The target is curlin from Microbulbifer.

Target sequence: MTAIRAAIYYLILMLMPISGAWAGDLDGHDELLSGQGALDLLLQRDDSINGQLAEVSQLGDYNVAEVVQTGQYNQVFLLQDGISNEAVIHQSGDYNYAAISQSGAYNQATAVQNGIDNIALINQVGNGNSANIVQNGDGLFGFVAQFGDNHAVQVVQYD

Starting binder sequence: MKLELPKEDFGESDEEIRENAMMYAMRLLSEPNYKNASVSVEITPGEDVIIEIYSADLEEEEEEN

Folding the sequences together gives this model.
């Protein structure tokens, strides 16, 4: 991992609500302003890889991840921090990038990419949130960020 | 709230457009009136950038759950 990518990964961890600054009595605007973590998810993409890459980090208990990659040069970055978070990433095609970050409990995220050069980013902070991105085409970009509890968002894209 | 904005408002390259659209969406969530909210950004070739904000605190009761 290059120094630049390590710094980006470190920034994602620092901007997620695992920091001490998130000690429960902060104005919710401060947590939303730390949404540079969403930009860091996009910047985690490593265009220099030769083949496919899946980087999965699970912290806490009962987190579940399923990653299926078919094709070439697809990349996954997945971070689950908490309890009973569930992530499903299915990439079919080439040069697809999916990044999911879940912090909290009982969050559900799905990214399905069929095609070439698609980008799907999901950032969930809180409890019981549900996000679903489905991309069928080429050059599609989808991003979902959820802050709080029991939000549901679905993005379905075609070209 | 749903915004449909020209790609050119966000930059000249695909990479600039994605980064700036995502940053703009996150700044909208940081507004004082958005607590406990969600945002989505969709970019499709040849179409406007779509940014959608989901917040119970700022929307009239259009969602039943």

Every structure here is computed, and every verdict on binding is a prediction from scoring a modeled interface, not a measurement.

## Mutant 1

What does Y34A+A37D+V41Y do to the starting binder?

Prediction: It is far inferior by the score, so the start remains the working design. Binder Ala37 and Val41 originally form backbone hydrogen bonds with target Phe147 and Phe143, while Tyr34 has no steady partner. The mutant cannot be placed reliably; added charge or bulk may disrupt that pairing.

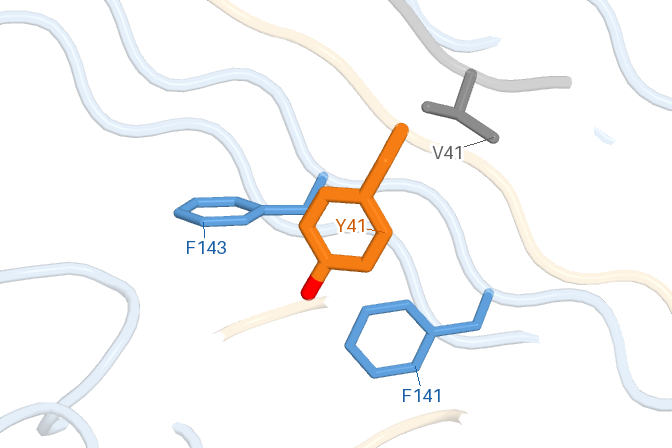
V41Y near target Phe141 and Phe143, with the old side chain gray, the new one orange and target residues blue. Only one of the repeated predictions is pictured each time, with dashes for its possible hydrogen bonds; only those that persist from model to model count as bonds in the text.

## Mutant 2

How does A37G+S38Q compare?

Prediction: Superior by the score, it becomes the working design. Binder Gly37 keeps the backbone bond to target Phe147 and adds one to His151. Binder Gln38 trades serine's bond to target His151 for hydrogen bonds to Gln146 and the Ala152 backbone, and rests against Val153. Glutamine's reach and glycine's flexibility may both help.

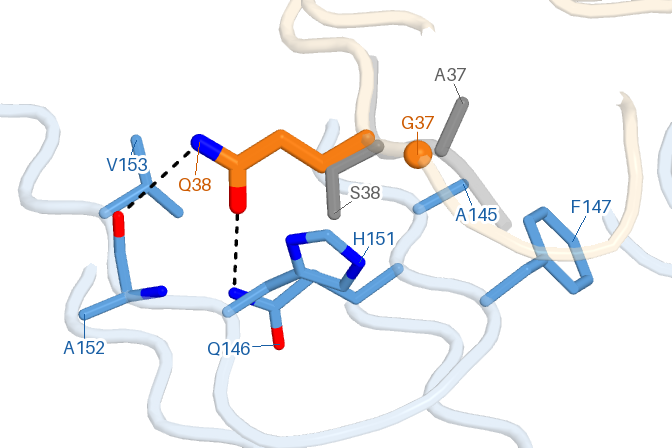
A37G+S38Q beside target Gln146, Phe147, His151, Ala152 and Val153.

## Mutant 3

What follows from D9L+M26F+K35T?

Prediction: These mutations are predicted to destabilize the complex and are dropped. Binder Met26 lies against target Ser34, Gly35, Phe143, Ala145 and Phe147; phenylalanine loses Ser34 and Phe147. A rigid ring may fit here less well than flexible methionine, though the other mutations, at positions with little or no contact, could contribute.

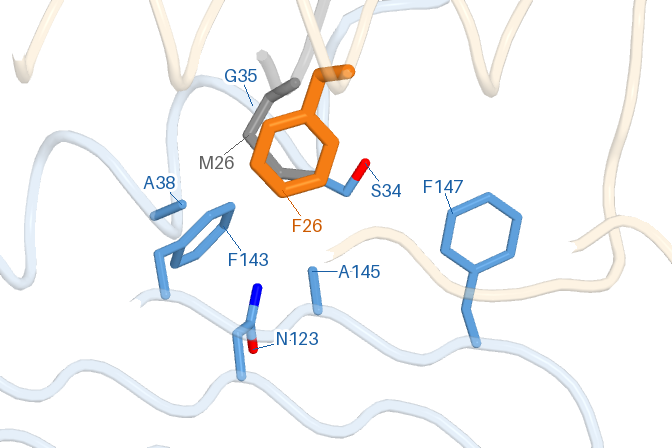
M26F among target Ser34, Gly35, Phe143, Ala145 and Phe147.

## Mutant 4

Where does R27I+G37T+S55Y stand?

Prediction: It is inferior by the score. Isoleucine removes binder Arg27's salt bridge to target Asp25, a plausible cost. Binder Thr37 preserves glycine's backbone bonds, and position 55 stays out of steady contact. The working design is unchanged.

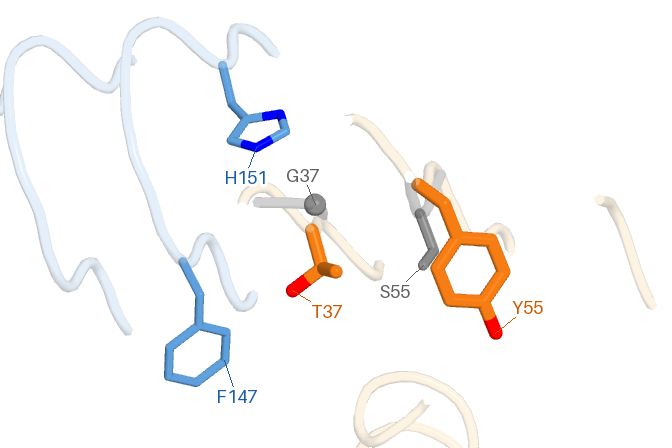
G37T+S55Y with target Phe147 and His151.

## Mutant 5

What happens with F10Y+G37R+S40P?

Prediction: The set is predicted to destabilize the complex greatly and is discarded. No dependable binding arrangement emerges. Proline lacks a backbone amide hydrogen and may distort the binder strand where Ser40 grazes the target, while arginine may crowd the site Gly37 occupies.

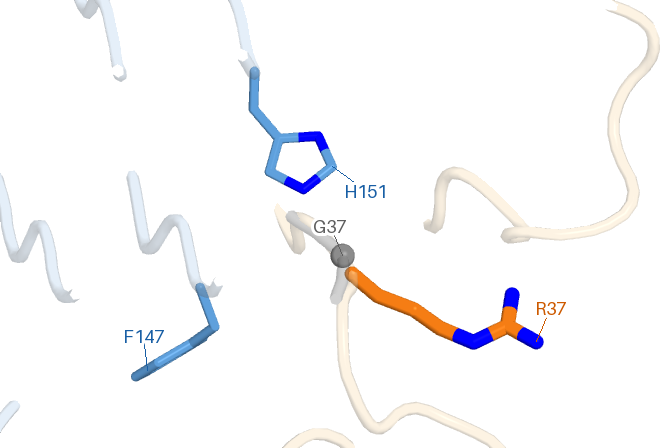
G37R, overlaid on the earlier pose, near target Phe147 and His151.

## Mutant 6

How does Y24Q+I43L+D57Y fare?

Prediction: The score is about level, and the working design stays. Binder Leu43, like isoleucine, bonds to the backbone of target Phe141 and packs against it, as suits a similar hydrophobic side chain. Binder positions 24 and 57 have no lasting target contact either way.

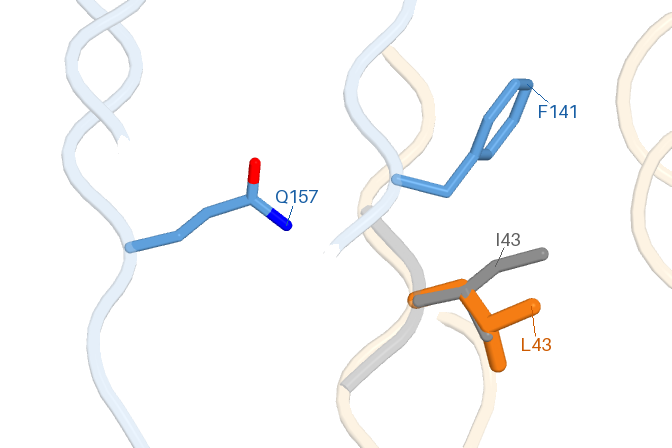
I43L beside target Phe141 and Gln157.

## Mutant 7

What is the effect of V39T+I43R+T44V?

Prediction: Inferior by the score, this mutant is set aside. The backbone bonds to target Ala145 and Phe141 survive, and binder Val44 touches target Asp159 as well as Leu140. Lost contacts therefore do not explain it; polar threonine and charged arginine may simply suit this hydrophobic stretch poorly.

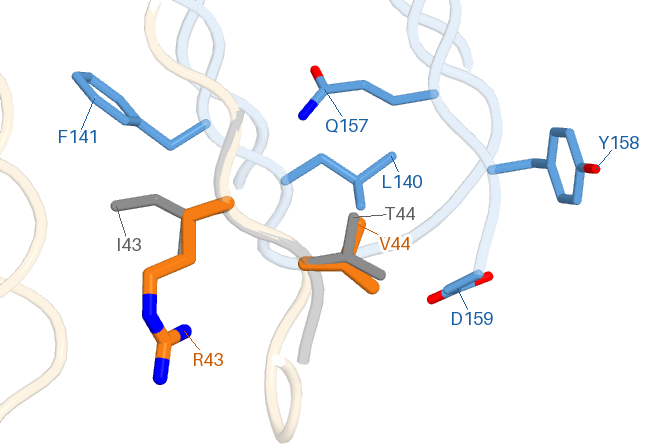
I43R+T44V near target Leu140, Phe141 and Asp159.

## Mutant 8

How does the complex respond to E8M+E31D+G37K?

Prediction: The mutant is far inferior by the score and is not kept. Binder Lys37 holds the backbone bond to target Phe147 but loses that to His151. The binder shifts, its helix leaving target Ile119 and Leu39 and meeting Ala3, Ile4 and Leu11. Lysine is the likeliest cause, since the other mutated positions make no steady contact.

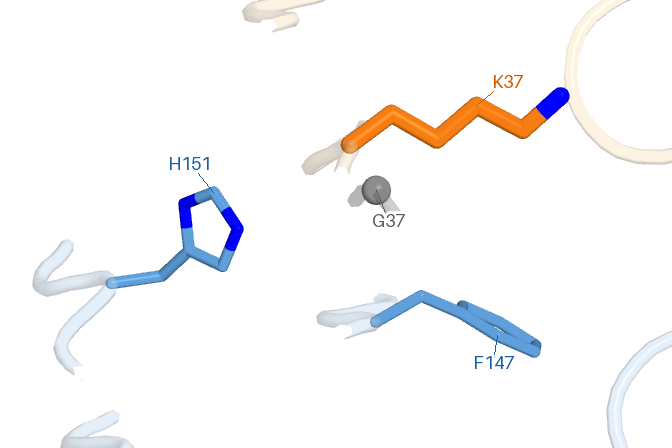
G37K with target Phe147 and His151.

## Mutant 9

What comes of K35W+N36Y in the binder's loop?

Prediction: The pair is predicted to destabilize the complex, so neither carries forward. Binder Trp35 reaches target His29, while Tyr36 exchanges asparagine's hydrogen bond to target His151 for packing against Gly148. The aromatic contacts apparently fail to make up for the polar one.

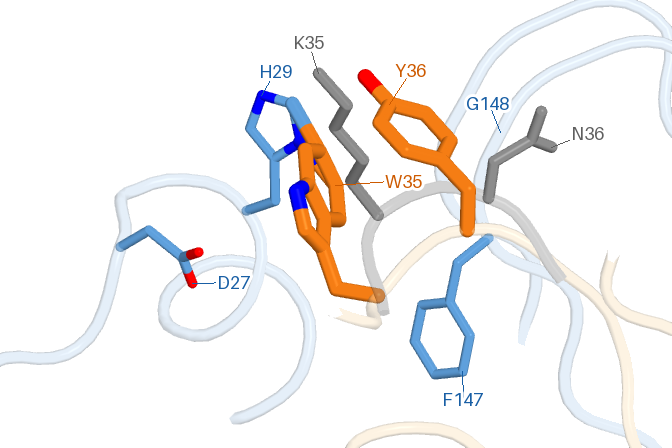
K35W+N36Y near target His29, Phe147 and Gly148.

## Mutant 10

How does L28M+E42K+Y54R rank?

Prediction: It is inferior by the score and is left behind. Binder Tyr54 leans on target His151, a contact arginine loses. Binder Lys42 still meets target Val155 and Gln157 despite the reversed charge, but the binder helix gives up contacts with target Ala38 and Leu39. Either loss could matter.

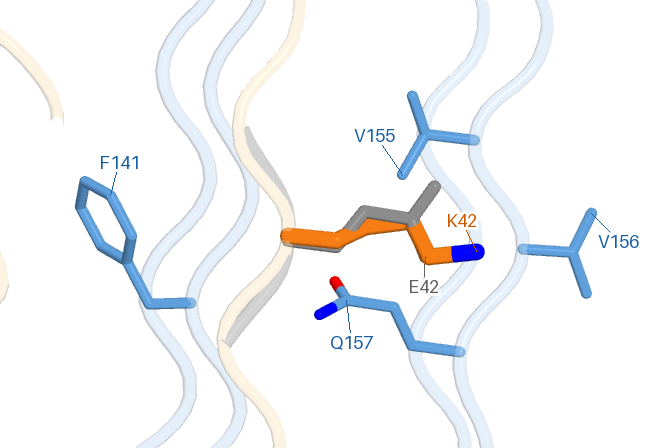
E42K beside target Val155 and Gln157.

## Mutant 11

What does Y24P+I53M bring?

Prediction: It is predicted to destabilize the complex, leaving the working design in place. Both binder positions gain partners: Pro24 meets target Tyr9 and Ile12, and Met53 meets target Ile12. However, proline tends to disrupt helices, which may outweigh the extra packing.

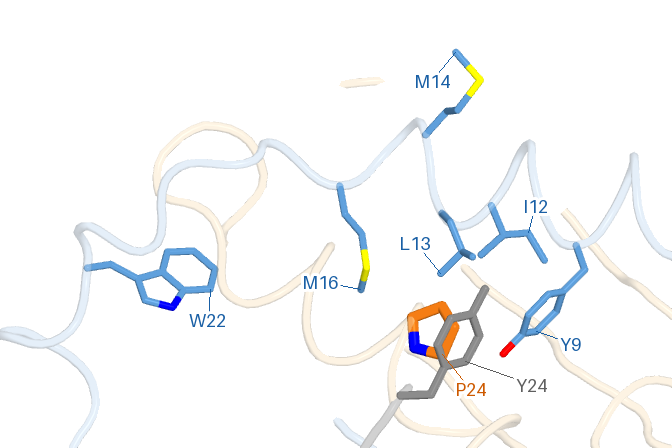
Y24P near target Tyr9, Ile12 and Met16.

## Mutant 12

Where does L28F+P32L+N36H land?

Prediction: By the score it is inferior, and it is dropped. Binder His36 only brushes target His151, to which asparagine hydrogen-bonds, while positions 28 and 32 remain without steady partners. The binder helix gains a salt bridge to target Arg5 but sheds contacts with Gly35, Ala38 and Leu39, apparently a poor trade.

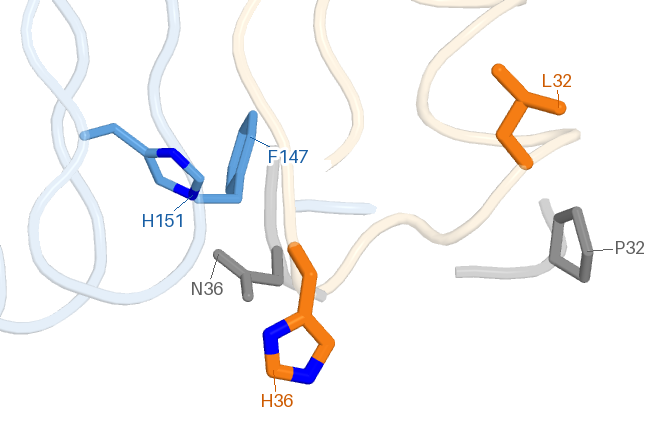
P32L+N36H with target Phe147 and His151.

## Mutant 13

What results from E19W+S40A+I43V?

Prediction: Modeled stability is essentially unchanged, and the mutations are not adopted. Binder Trp19 still touches target Leu39, binder Ala40 skims the surface as serine does, and binder Val43 retains the bond and packing with target Phe141. A smaller branched hydrophobe seems acceptable at 43.

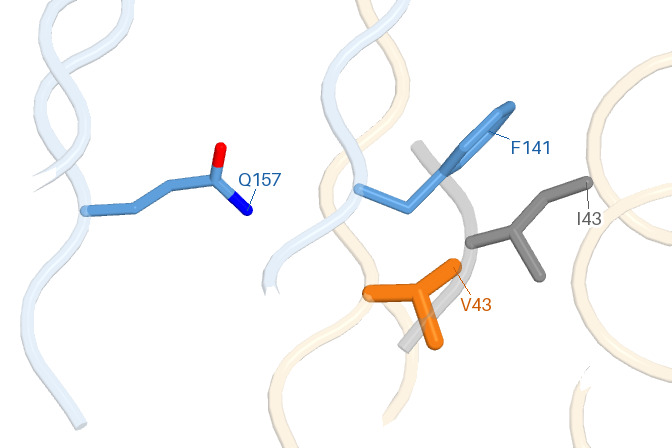
I43V beside target Phe141 and Gln157.

## Mutant 14

How does E42T+E59N+E60A perform?

Prediction: The set is predicted to stabilize the complex and joins the working design. Binder Asn59 packs against and hydrogen-bonds to target His151, where glutamate has no steady contact. Binder Thr42 keeps target Gln157 but releases Val155, and binder Ser30 now meets target Glu31. The His151 contact may help, as may removing negative charge against an acidic target; no mutation is tested alone.

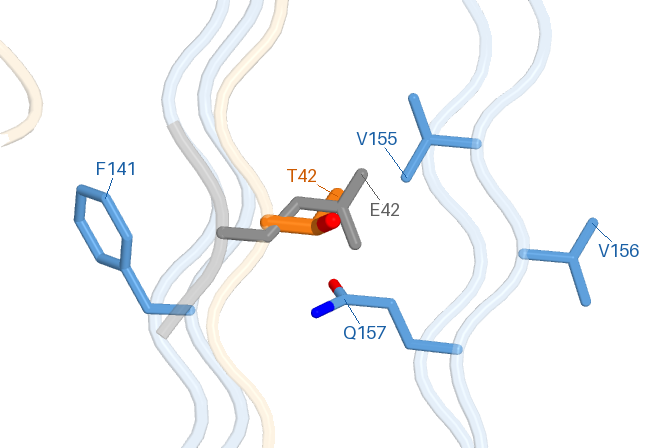
E42T near target Val155 and Gln157.

## Mutant 15

What does E16Q+E19F do?

Prediction: It roughly ties by the score, so the working design stands. Binder Glu19 only grazes target Leu42, and neither new side chain finds a steady partner. Both positions seem peripheral, although some contacts rearrange elsewhere.

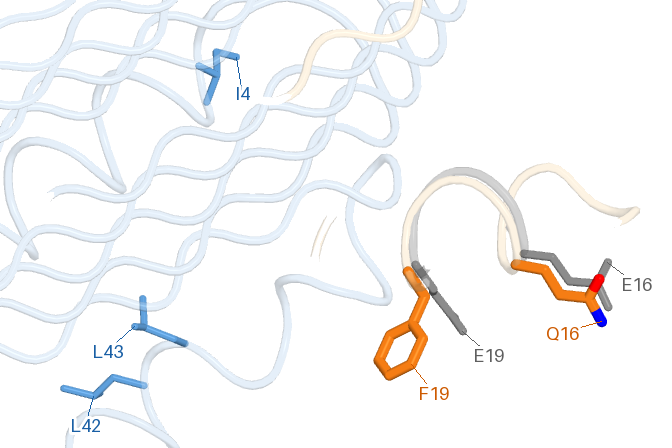
E16Q+E19F with target Ile4, Leu42 and Leu43.

## Mutant 16

How does L29W+T42L+I43M compare?

Prediction: This mutant is inferior by the score and is discarded. Binder Trp29 and Met43 keep their target partners, Phe147 and Phe141, while binder Leu42 moves from target Gln157 to Val155. Binder Met26 loses target Ala38 and Ala145, perhaps because the bulky tryptophan nearby displaces the helix.

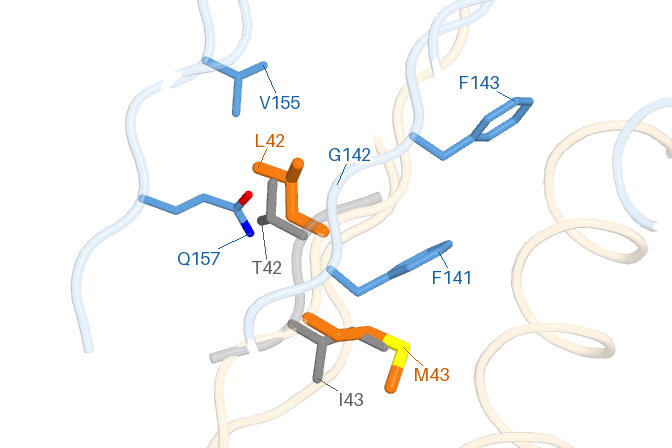
T42L+I43M near target Phe141, Val155 and Gln157.

## Mutant 17

What about L29I+I43M?

Prediction: The pair is predicted to destabilize the complex and is not retained. Both binder residues keep their packing, and Met43 adds a backbone hydrogen bond to target Gln157. Elsewhere, binder Ser30 and Asn36 lose packing with target Glu31 and Gly148. The contacts offer no clear cause, though I43M is shared with the previous mutant.

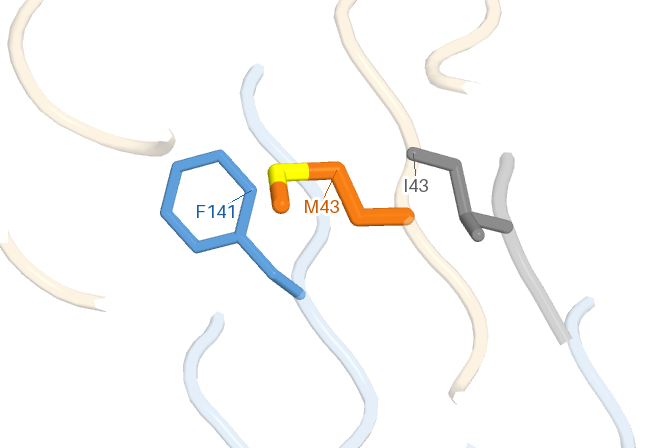
I43M beside target Phe141.

## Mutant 18

What follows from M23A+E63T?

Prediction: The score is comparable, and the working design stays. Binder Ala23 gives up methionine's contacts with target Gly35 and Leu39, and binder Thr63 loses a faint touch on target Ala152. Binder Met23 thus appears less important than its contacts suggest.

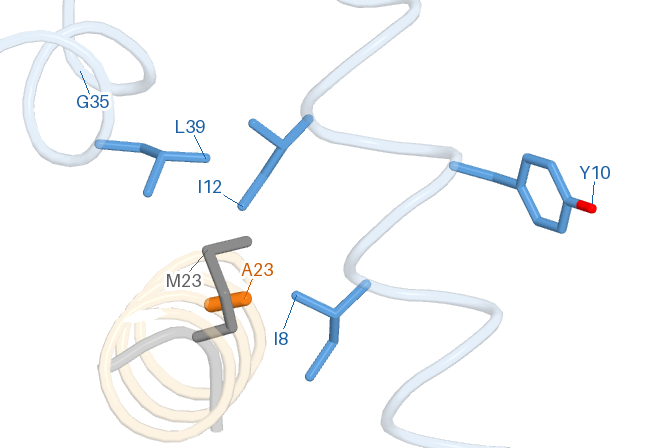
M23A with target Ile12, Gly35 and Leu39.

## Mutant 19

How does M26K+G37S+A56D fare?

Prediction: It is predicted to destabilize the complex severely and is rejected. Binder Met26 nestles between the target's helix and its Phe143, Ala145 and Phe147; lysine only hydrogen-bonds to the target Ser34 backbone. Binder Ser37 keeps the bond to target Phe147, and position 56 still grazes target His151. Placing a charge at a hydrophobic site is the likeliest explanation.

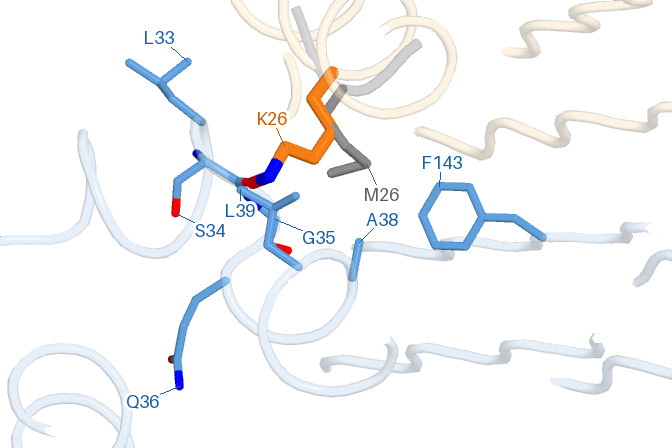
M26K among target Ser34, Gly35, Ala38 and Phe143.

## What this target wants

The best design overall carries A37G+S38Q+E42T+E59N+E60A and is superior to the start by the score, with a confidently predicted interface.

Final sequence: MKLELPKEDFGESDEEIRENAMMYAMRLLSEPNYKNGQVSVTITPGEDVIIEIYSADLNAEEEEN

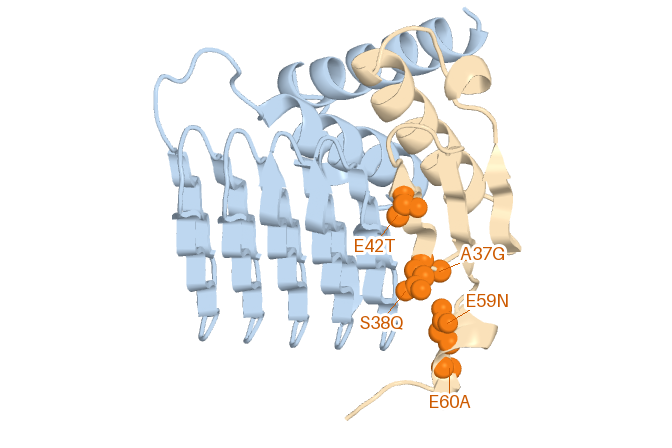
The whole final complex, with the target pale blue, the binder pale orange and side chains that differ from the start as orange spheres.

Because every mutant combines mutations, preferences at single positions are inferences. The predictions favor a binder that pairs its backbone at 37, 39, 41 and 43 with target Phe147, Ala145, Phe143 and Phe141. That suggests glycine at 37, valine retained at 39 and 41, and a branched hydrophobe at 43: isoleucine, leucine or valine.

They also favor a binder helix covering the hydrophobic surface between the target's helix and strand, with flexible Met22 and Met26 in the middle and Leu29 against target Phe147. Around target Gln146 and His151, neutral amides suit the binder: Asn36, Gln38 and Asn59. Threonine at binder position 42 fits beside target Gln157.

The predictions disfavor binders with a charge or aromatic ring at 26, large or charged residues at 37, aromatic replacements at 36, arginine or methionine at 43, or proline within the contacting helix or strand.